The surface this binder covers is a stretch of helices bordered by loops and short strands, on a DinB-like domain-containing protein from Brevibacillus. The binder is a nanobody, whose three variable loops are CDR1, CDR2 and CDR3.

Target: MNIHAVRTELIDKVDGLSDTELNQRAMEGVWTIGQVLEHLYLTEKAVAYHVRKALSNEDVQIEPKSISLILDRSNKVQAPAPYEPTDEPKHLQDLLLKLESTRTSLLAACEGAESSQLAKKGFTHPAFGLLDINQWIEFVGLHEQRHLEQIKEIKAHLSV

Starting nanobody: QVQLVETGGGLVQAGGSLRLSCAASGRTSSILSMAWFRQAPGTEREFVALITRDGDTEYADSVKGRFVISRDNDKNMAYLQMNSLKSEDTAIYYCGAVTNYLYFSFDIVESYSYWGQGTQVTVSS

Residues are numbered sequentially along each chain, not by an antibody scheme. Every structure and every verdict on binding here is a prediction, and nothing has been measured. Each candidate carries edits to the template, the best design so far, and is compared with it.

What happens with Y103L, in CDR3? By the model, the candidate is about as likely to bind as the template, which stays. Leucine keeps tyrosine's contact with the target's Pro80 and adds a backbone hydrogen bond to its His125, while neighboring binder residues lose some packing. The aromatic ring seems dispensable.

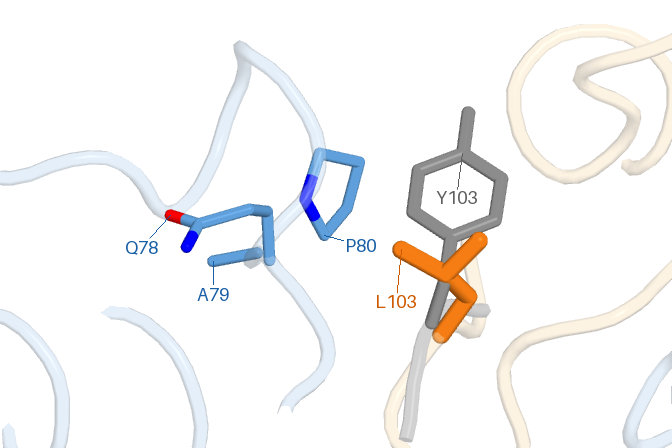
Y103L beside the target's Gln78, Ala79 and Pro80, with the old side chain gray, the new one orange and target residues blue. Each close-up shows one of several predicted models, with close polar atoms joined by dashes; some don't hold up in repeat predictions, and the text doesn't count them.

How do Y101D and F106Y, both in CDR3, fare together? The predicted chance of binding hardly moves, and neither is kept. Asp101 still touches the target's Ile70 and Phe128, but gives up Leu69 and the hydrogen bonds to Asp72 and His125. The binder's Tyr106 trades the target's Val47 and Phe123 for Tyr49. One edit could be masking the other.

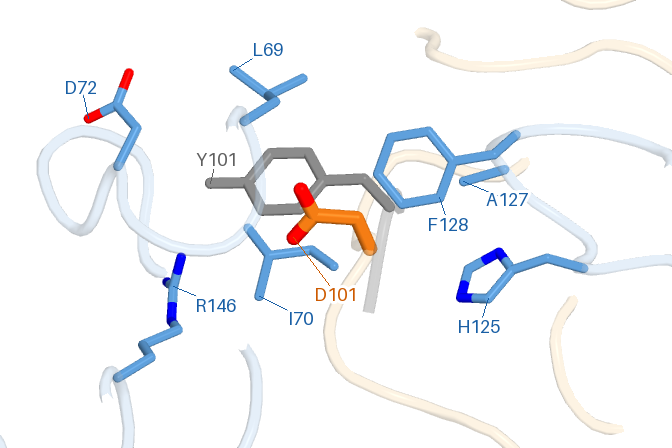
Y101D with the target's Leu69, Ile70, Asp72, His125 and Phe128.

What does L102R do in the same loop? It makes the nanobody less likely to bind, by the model. Leucine lies against the target's Ile70, Val77 and Arg146, whereas arginine keeps only Arg146. Bringing two positive charges together probably explains the setback.

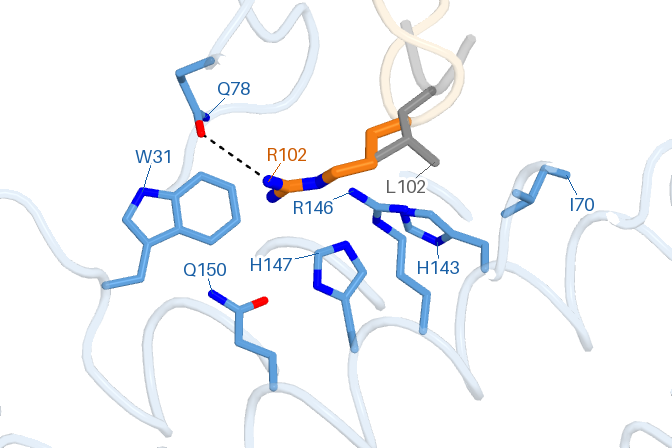
L102R with the target's Ile70, His143, Arg146 and His147.

And T52L in CDR2, combined with S111F in CDR3? The model rates binding far less likely. In the template, Thr52 grazes the target's loop from Ala127 to Gly129, and Ser111 rests on the target's Pro126. The candidate has no reliable placement on the target. Either larger side chain might crowd that loop.

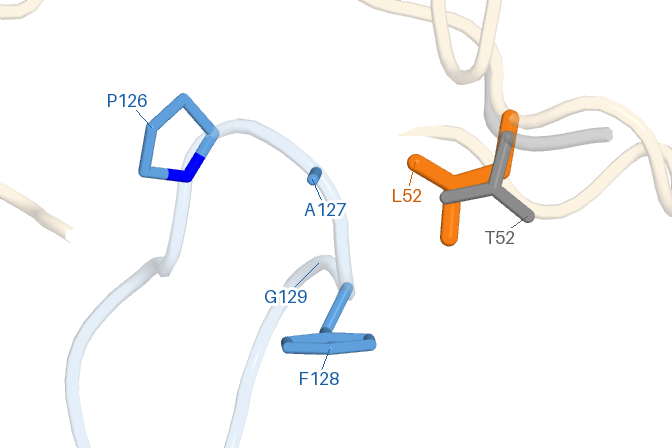
T52L near the target's Pro126, Ala127, Phe128 and Gly129.

Does L50I, in CDR2, make a difference? Yes, predicted binding becomes less likely. Leucine only brushes the target's Thr124, while isoleucine, which branches closer to the backbone, meets its Pro126. The contacts do not explain the decline.

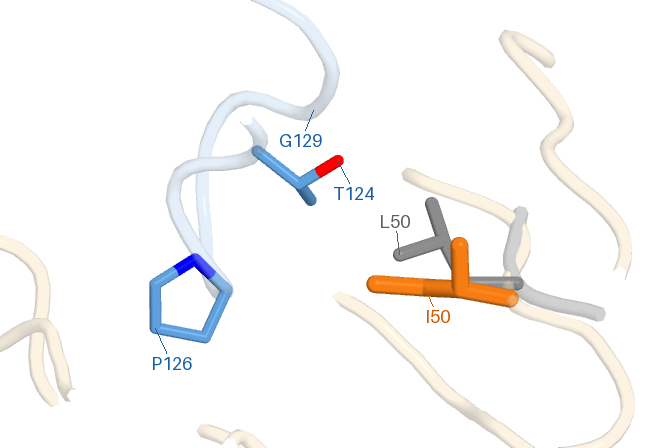
L50I with the target's Thr124, Pro126 and Gly129.

What comes of pairing V98A with S111R in CDR3? This candidate is much less likely to bind, by the model. The binder's Val98 and Ser111 normally sit against the target's Ala127 and Pro126, but now no dependable complex emerges. Lost packing from the small alanine or crowding from the long, charged arginine could be responsible.

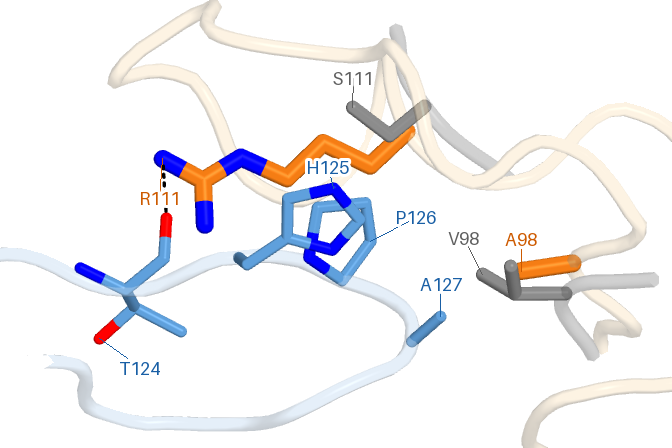
V98A and S111R beside the target's Thr124, His125, Pro126 and Ala127.

How does Y103F compare? The model sees little difference, so tyrosine stays. Without the hydroxyl, the ring touches the target's Pro82 and Tyr83 as well as Pro80. Broader contact does not automatically improve a design.

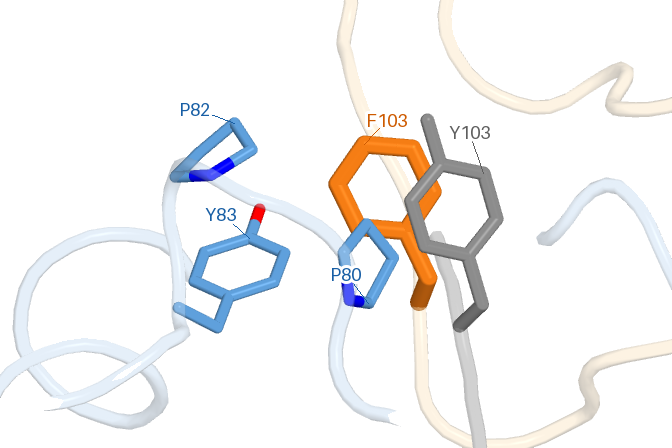
Y103F with the target's Pro80, Pro82 and Tyr83.

What about V98I? Binding is predicted to be roughly as likely as before, and the template stands. The larger side chain shifts from the target's Ala127 to Pro126, while the binder's Asn100 and Tyr101 lose hydrogen bonds to the target's Gln78 and Asp72. The extra carbon appears tolerated, without benefit.

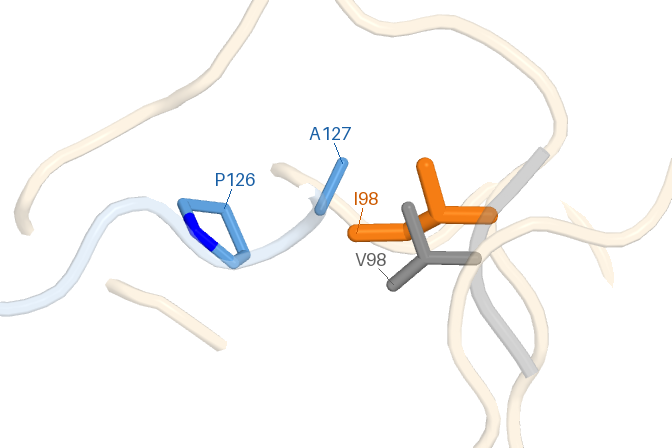
V98I beside the target's Pro126 and Ala127.

Where does L102D lead? The candidate is more likely to bind, by the model, and becomes the template. Aspartate gives up leucine's hydrophobic contacts with the target's Ile70 and Val77, but forms a salt bridge with Arg146 and hydrogen bonds to His143 and His147. A negative charge seems to suit this polar site, which also fits arginine's poor showing. The gain comes despite lost hydrogen bonds from the binder's Asn100 and Tyr101.

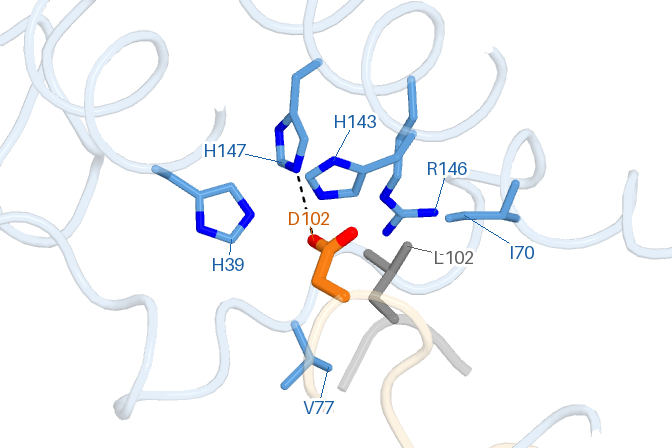
L102D with the target's His39, His143, Arg146 and His147.

What is the effect of S33N, in CDR1? The modelled likelihood of binding drops sharply. Serine hydrogen-bonds to the backbone of the target's Pro126, and with asparagine the nanobody finds no convincing position. Asparagine can also donate hydrogen bonds, but its longer side chain probably fits this spot poorly.

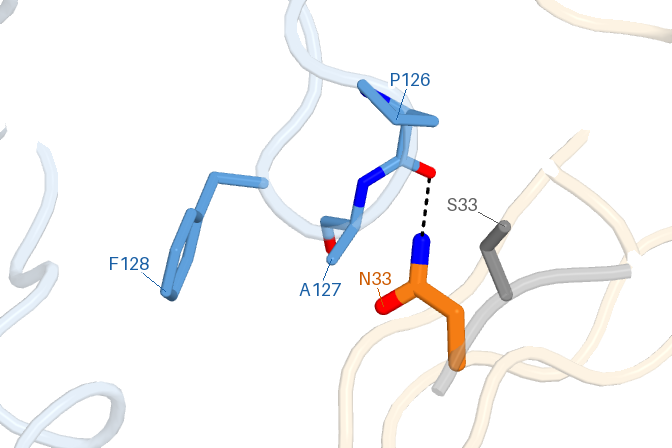
S33N beside the target's Pro126, Ala127 and Phe128.

How do T52K in CDR2 and S105T in CDR3 work out? Together they leave the nanobody far less likely to bind, by the model. The template's Thr52 leans on the target's Phe128, and its Ser105 skims the target's His50 and Tyr83. The candidate's placement is too uncertain to read new contacts. Lysine is the more drastic change, but neither edit can be singled out.

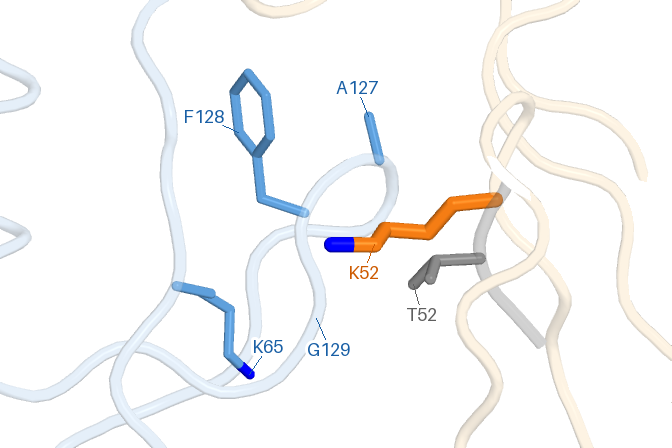
T52K with the target's Lys65, Ala127, Phe128 and Gly129.

What follows from S30R in CDR1 with L50Y in CDR2? The model finds this candidate much less likely to bind. Arg30, like the serine before it, hardly reaches the target. The binder's Tyr50 presses on the target's Thr124 and Gly129, while the binder's Glu58 loses its packing and hydrogen bond with the target's Leu130. The ring may displace that neighbor, though arginine could contribute to the loss.

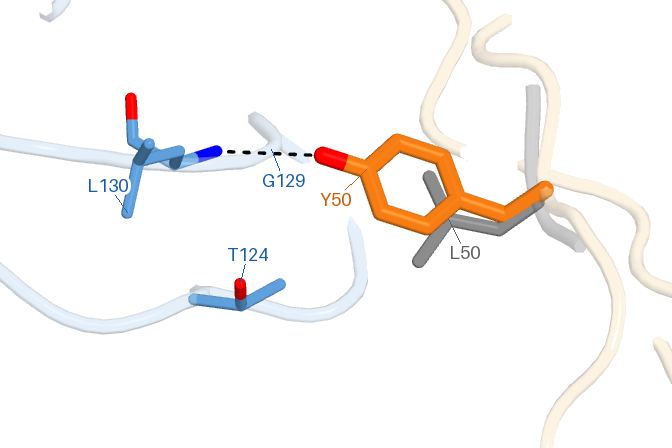
L50Y with the target's Thr124, Gly129 and Leu130.

Suppose L32R, in CDR1, accompanies L50I? Binding becomes far less likely, by the model, and no trustworthy arrangement of the complex appears. The template's Leu32 rests against the target's Ala127, a nonpolar contact that arginine may suit poorly. L50I was unfavorable alone on the earlier template, so both edits may share the blame.

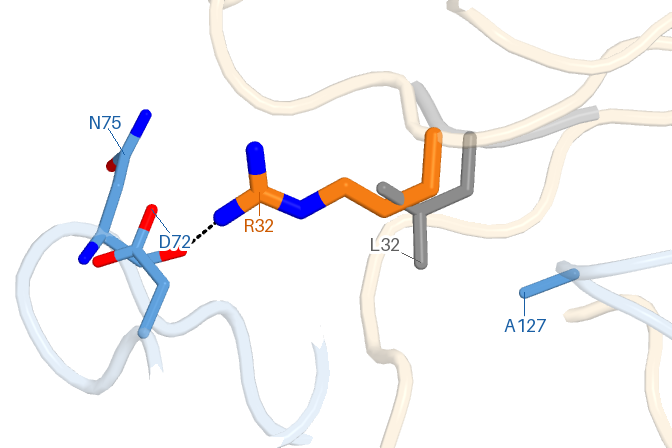
L32R near the target's Asp72, Asn75 and Ala127.

What does F104V do in CDR3? It raises the predicted likelihood of binding, and this candidate takes over as the template. Phenylalanine touches a broad patch of the target, including Thr43, Ala46, Val47, Tyr83, His125 and Pro126, but valine keeps only Trp136 and Phe139. Meanwhile, the binder's Ser105 gains a backbone hydrogen bond to the target's His50 and contact with its Tyr83. A smaller hydrophobic side chain may let the loop settle more comfortably.

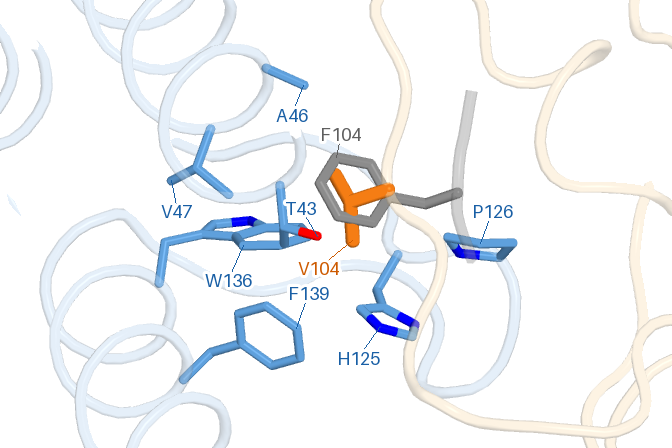
F104V with the target's Thr43, Ala46, Val47, Trp136 and Phe139.

How does S30L in CDR1 fare alongside Y103V in CDR3? The pair is more likely to bind, by the model, and both edits enter the template. Ser30 only grazes the target's Asn75, and leucine makes no consistent contact. In this template Tyr103 hydrogen-bonds to the backbone of the target's Ala79 and touches Ala81, whereas valine lies against the target's Pro126. That nonpolar contact may help, but neither edit is tested alone.

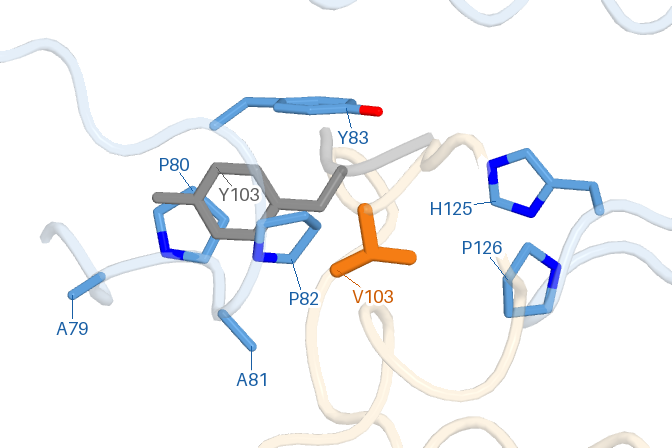
Y103V with the target's Ala79, Ala81 and Pro126.

What changes with S105E? The model puts the chance of binding about level with the template's, so serine remains. Serine hydrogen-bonds through its backbone to the target's His50 and touches Pro82 and Tyr83, while glutamate hydrogen-bonds to His50 and Tyr83. The binder's Phe106, however, loses the target's Lys45, Ala46 and Tyr49, so gains and losses may cancel.

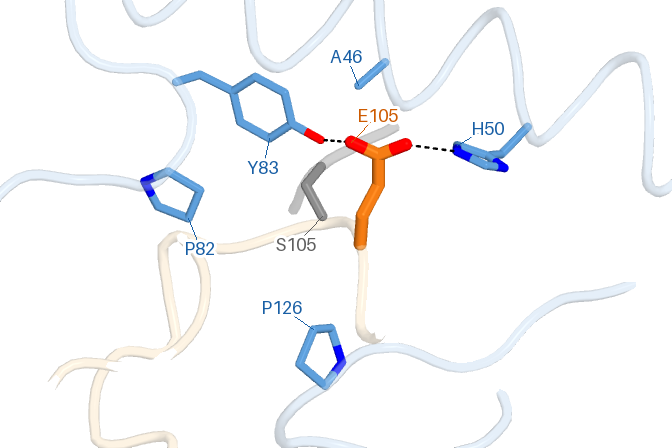
S105E with the target's His50, Pro82 and Tyr83.

What about Y112I, also in CDR3? By the model, the nanobody is far less likely to bind. Tyrosine lies against the target's Pro126, and isoleucine has no lasting contact with the target. The binder's Ile108 also loses that proline, and its Phe106 loses a hydrogen bond to the target's His50. Aromatic rings stack well on proline, and this one may also brace CDR3.

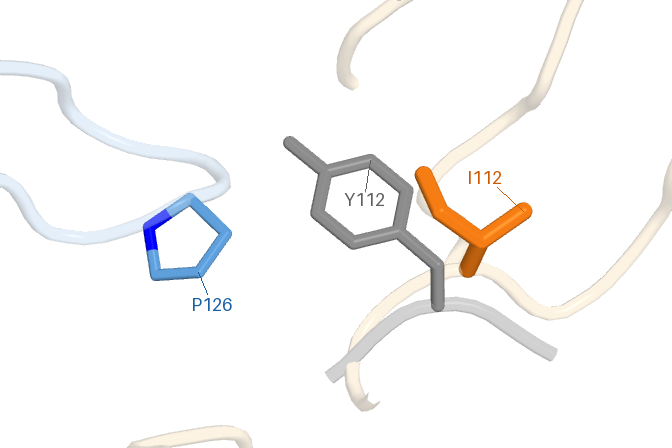
Y112I beside the target's Pro126.

How do L32Y in CDR1 and S105A in CDR3 turn out? The candidate is less likely to bind, by the model, and is set aside. Tyr32 keeps the target's Ala127 and adds Leu69. The binder's Ala105 retains the target's His50 and Tyr83 but loses Pro82. Elsewhere, the binder's Asp56 loses its salt bridge to the target's Lys65, and the binder's Val103 leaves the target's Pro126. These losses may matter, but cannot be assigned to either edit.

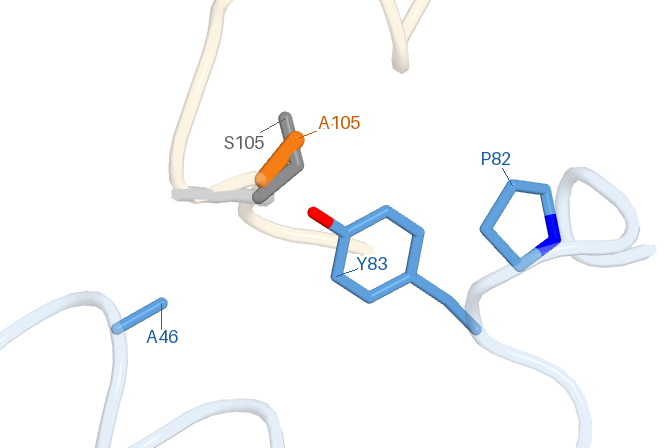
S105A with the target's Ala46, Pro82 and Tyr83.

The best design overall carries S30L, L102D, Y103V and F104V. By the model, it is far more likely to bind than the starting nanobody, and its interface is predicted with confidence.

Final nanobody: QVQLVETGGGLVQAGGSLRLSCAASGRTSLILSMAWFRQAPGTEREFVALITRDGDTEYADSVKGRFVISRDNDKNMAYLQMNSLKSEDTAIYYCGAVTNYDVVSFDIVESYSYWGQGTQVTVSS

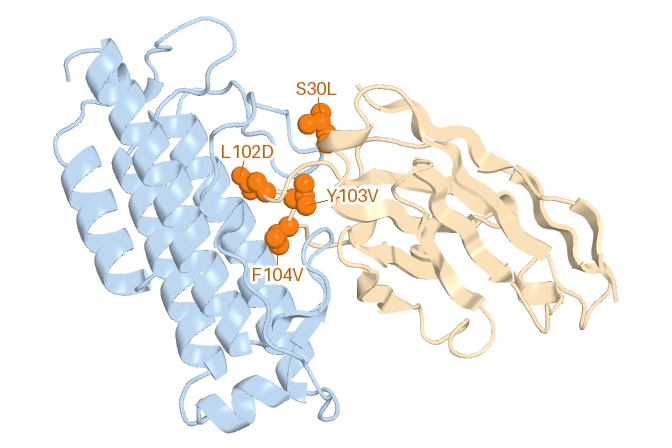
The whole final complex, with the target pale blue, the binder pale orange and side chains that differ from the start shown as orange spheres.

So what does this target want from a binder? The predictions favor aspartate at binder position 102, where it ends up hydrogen-bonded to the target's His39, His143 and His147, and a compact hydrophobic side chain at 104, against the target's Trp136 and Phe139. The binder's Ser105 and Phe106 supply backbone hydrogen bonds and packing around the target's His50 and Tyr83, while its Asp56 pairs with the target's Lys65.

The predictions also favor a close fit around the target's loop from Pro126 to Phe128. That means keeping the binder's small Ser33 for its hydrogen bond and the ring of Tyr112 against the proline, with Leu32, Tyr101, Val103, Ile108 and Ser111 completing the contact. Position 103 tolerates several largely nonpolar side chains, and valine's advantage is seen only together with Leu30.

On the binder, the predictions argue against a positive charge at 102, asparagine at 33 and isoleucine at 50 or 112. Larger side chains at 32, 52 and 111 also look risky, though that evidence comes only from paired edits. Throughout, suitable size and charge appear to matter more than touching as much of the target as possible.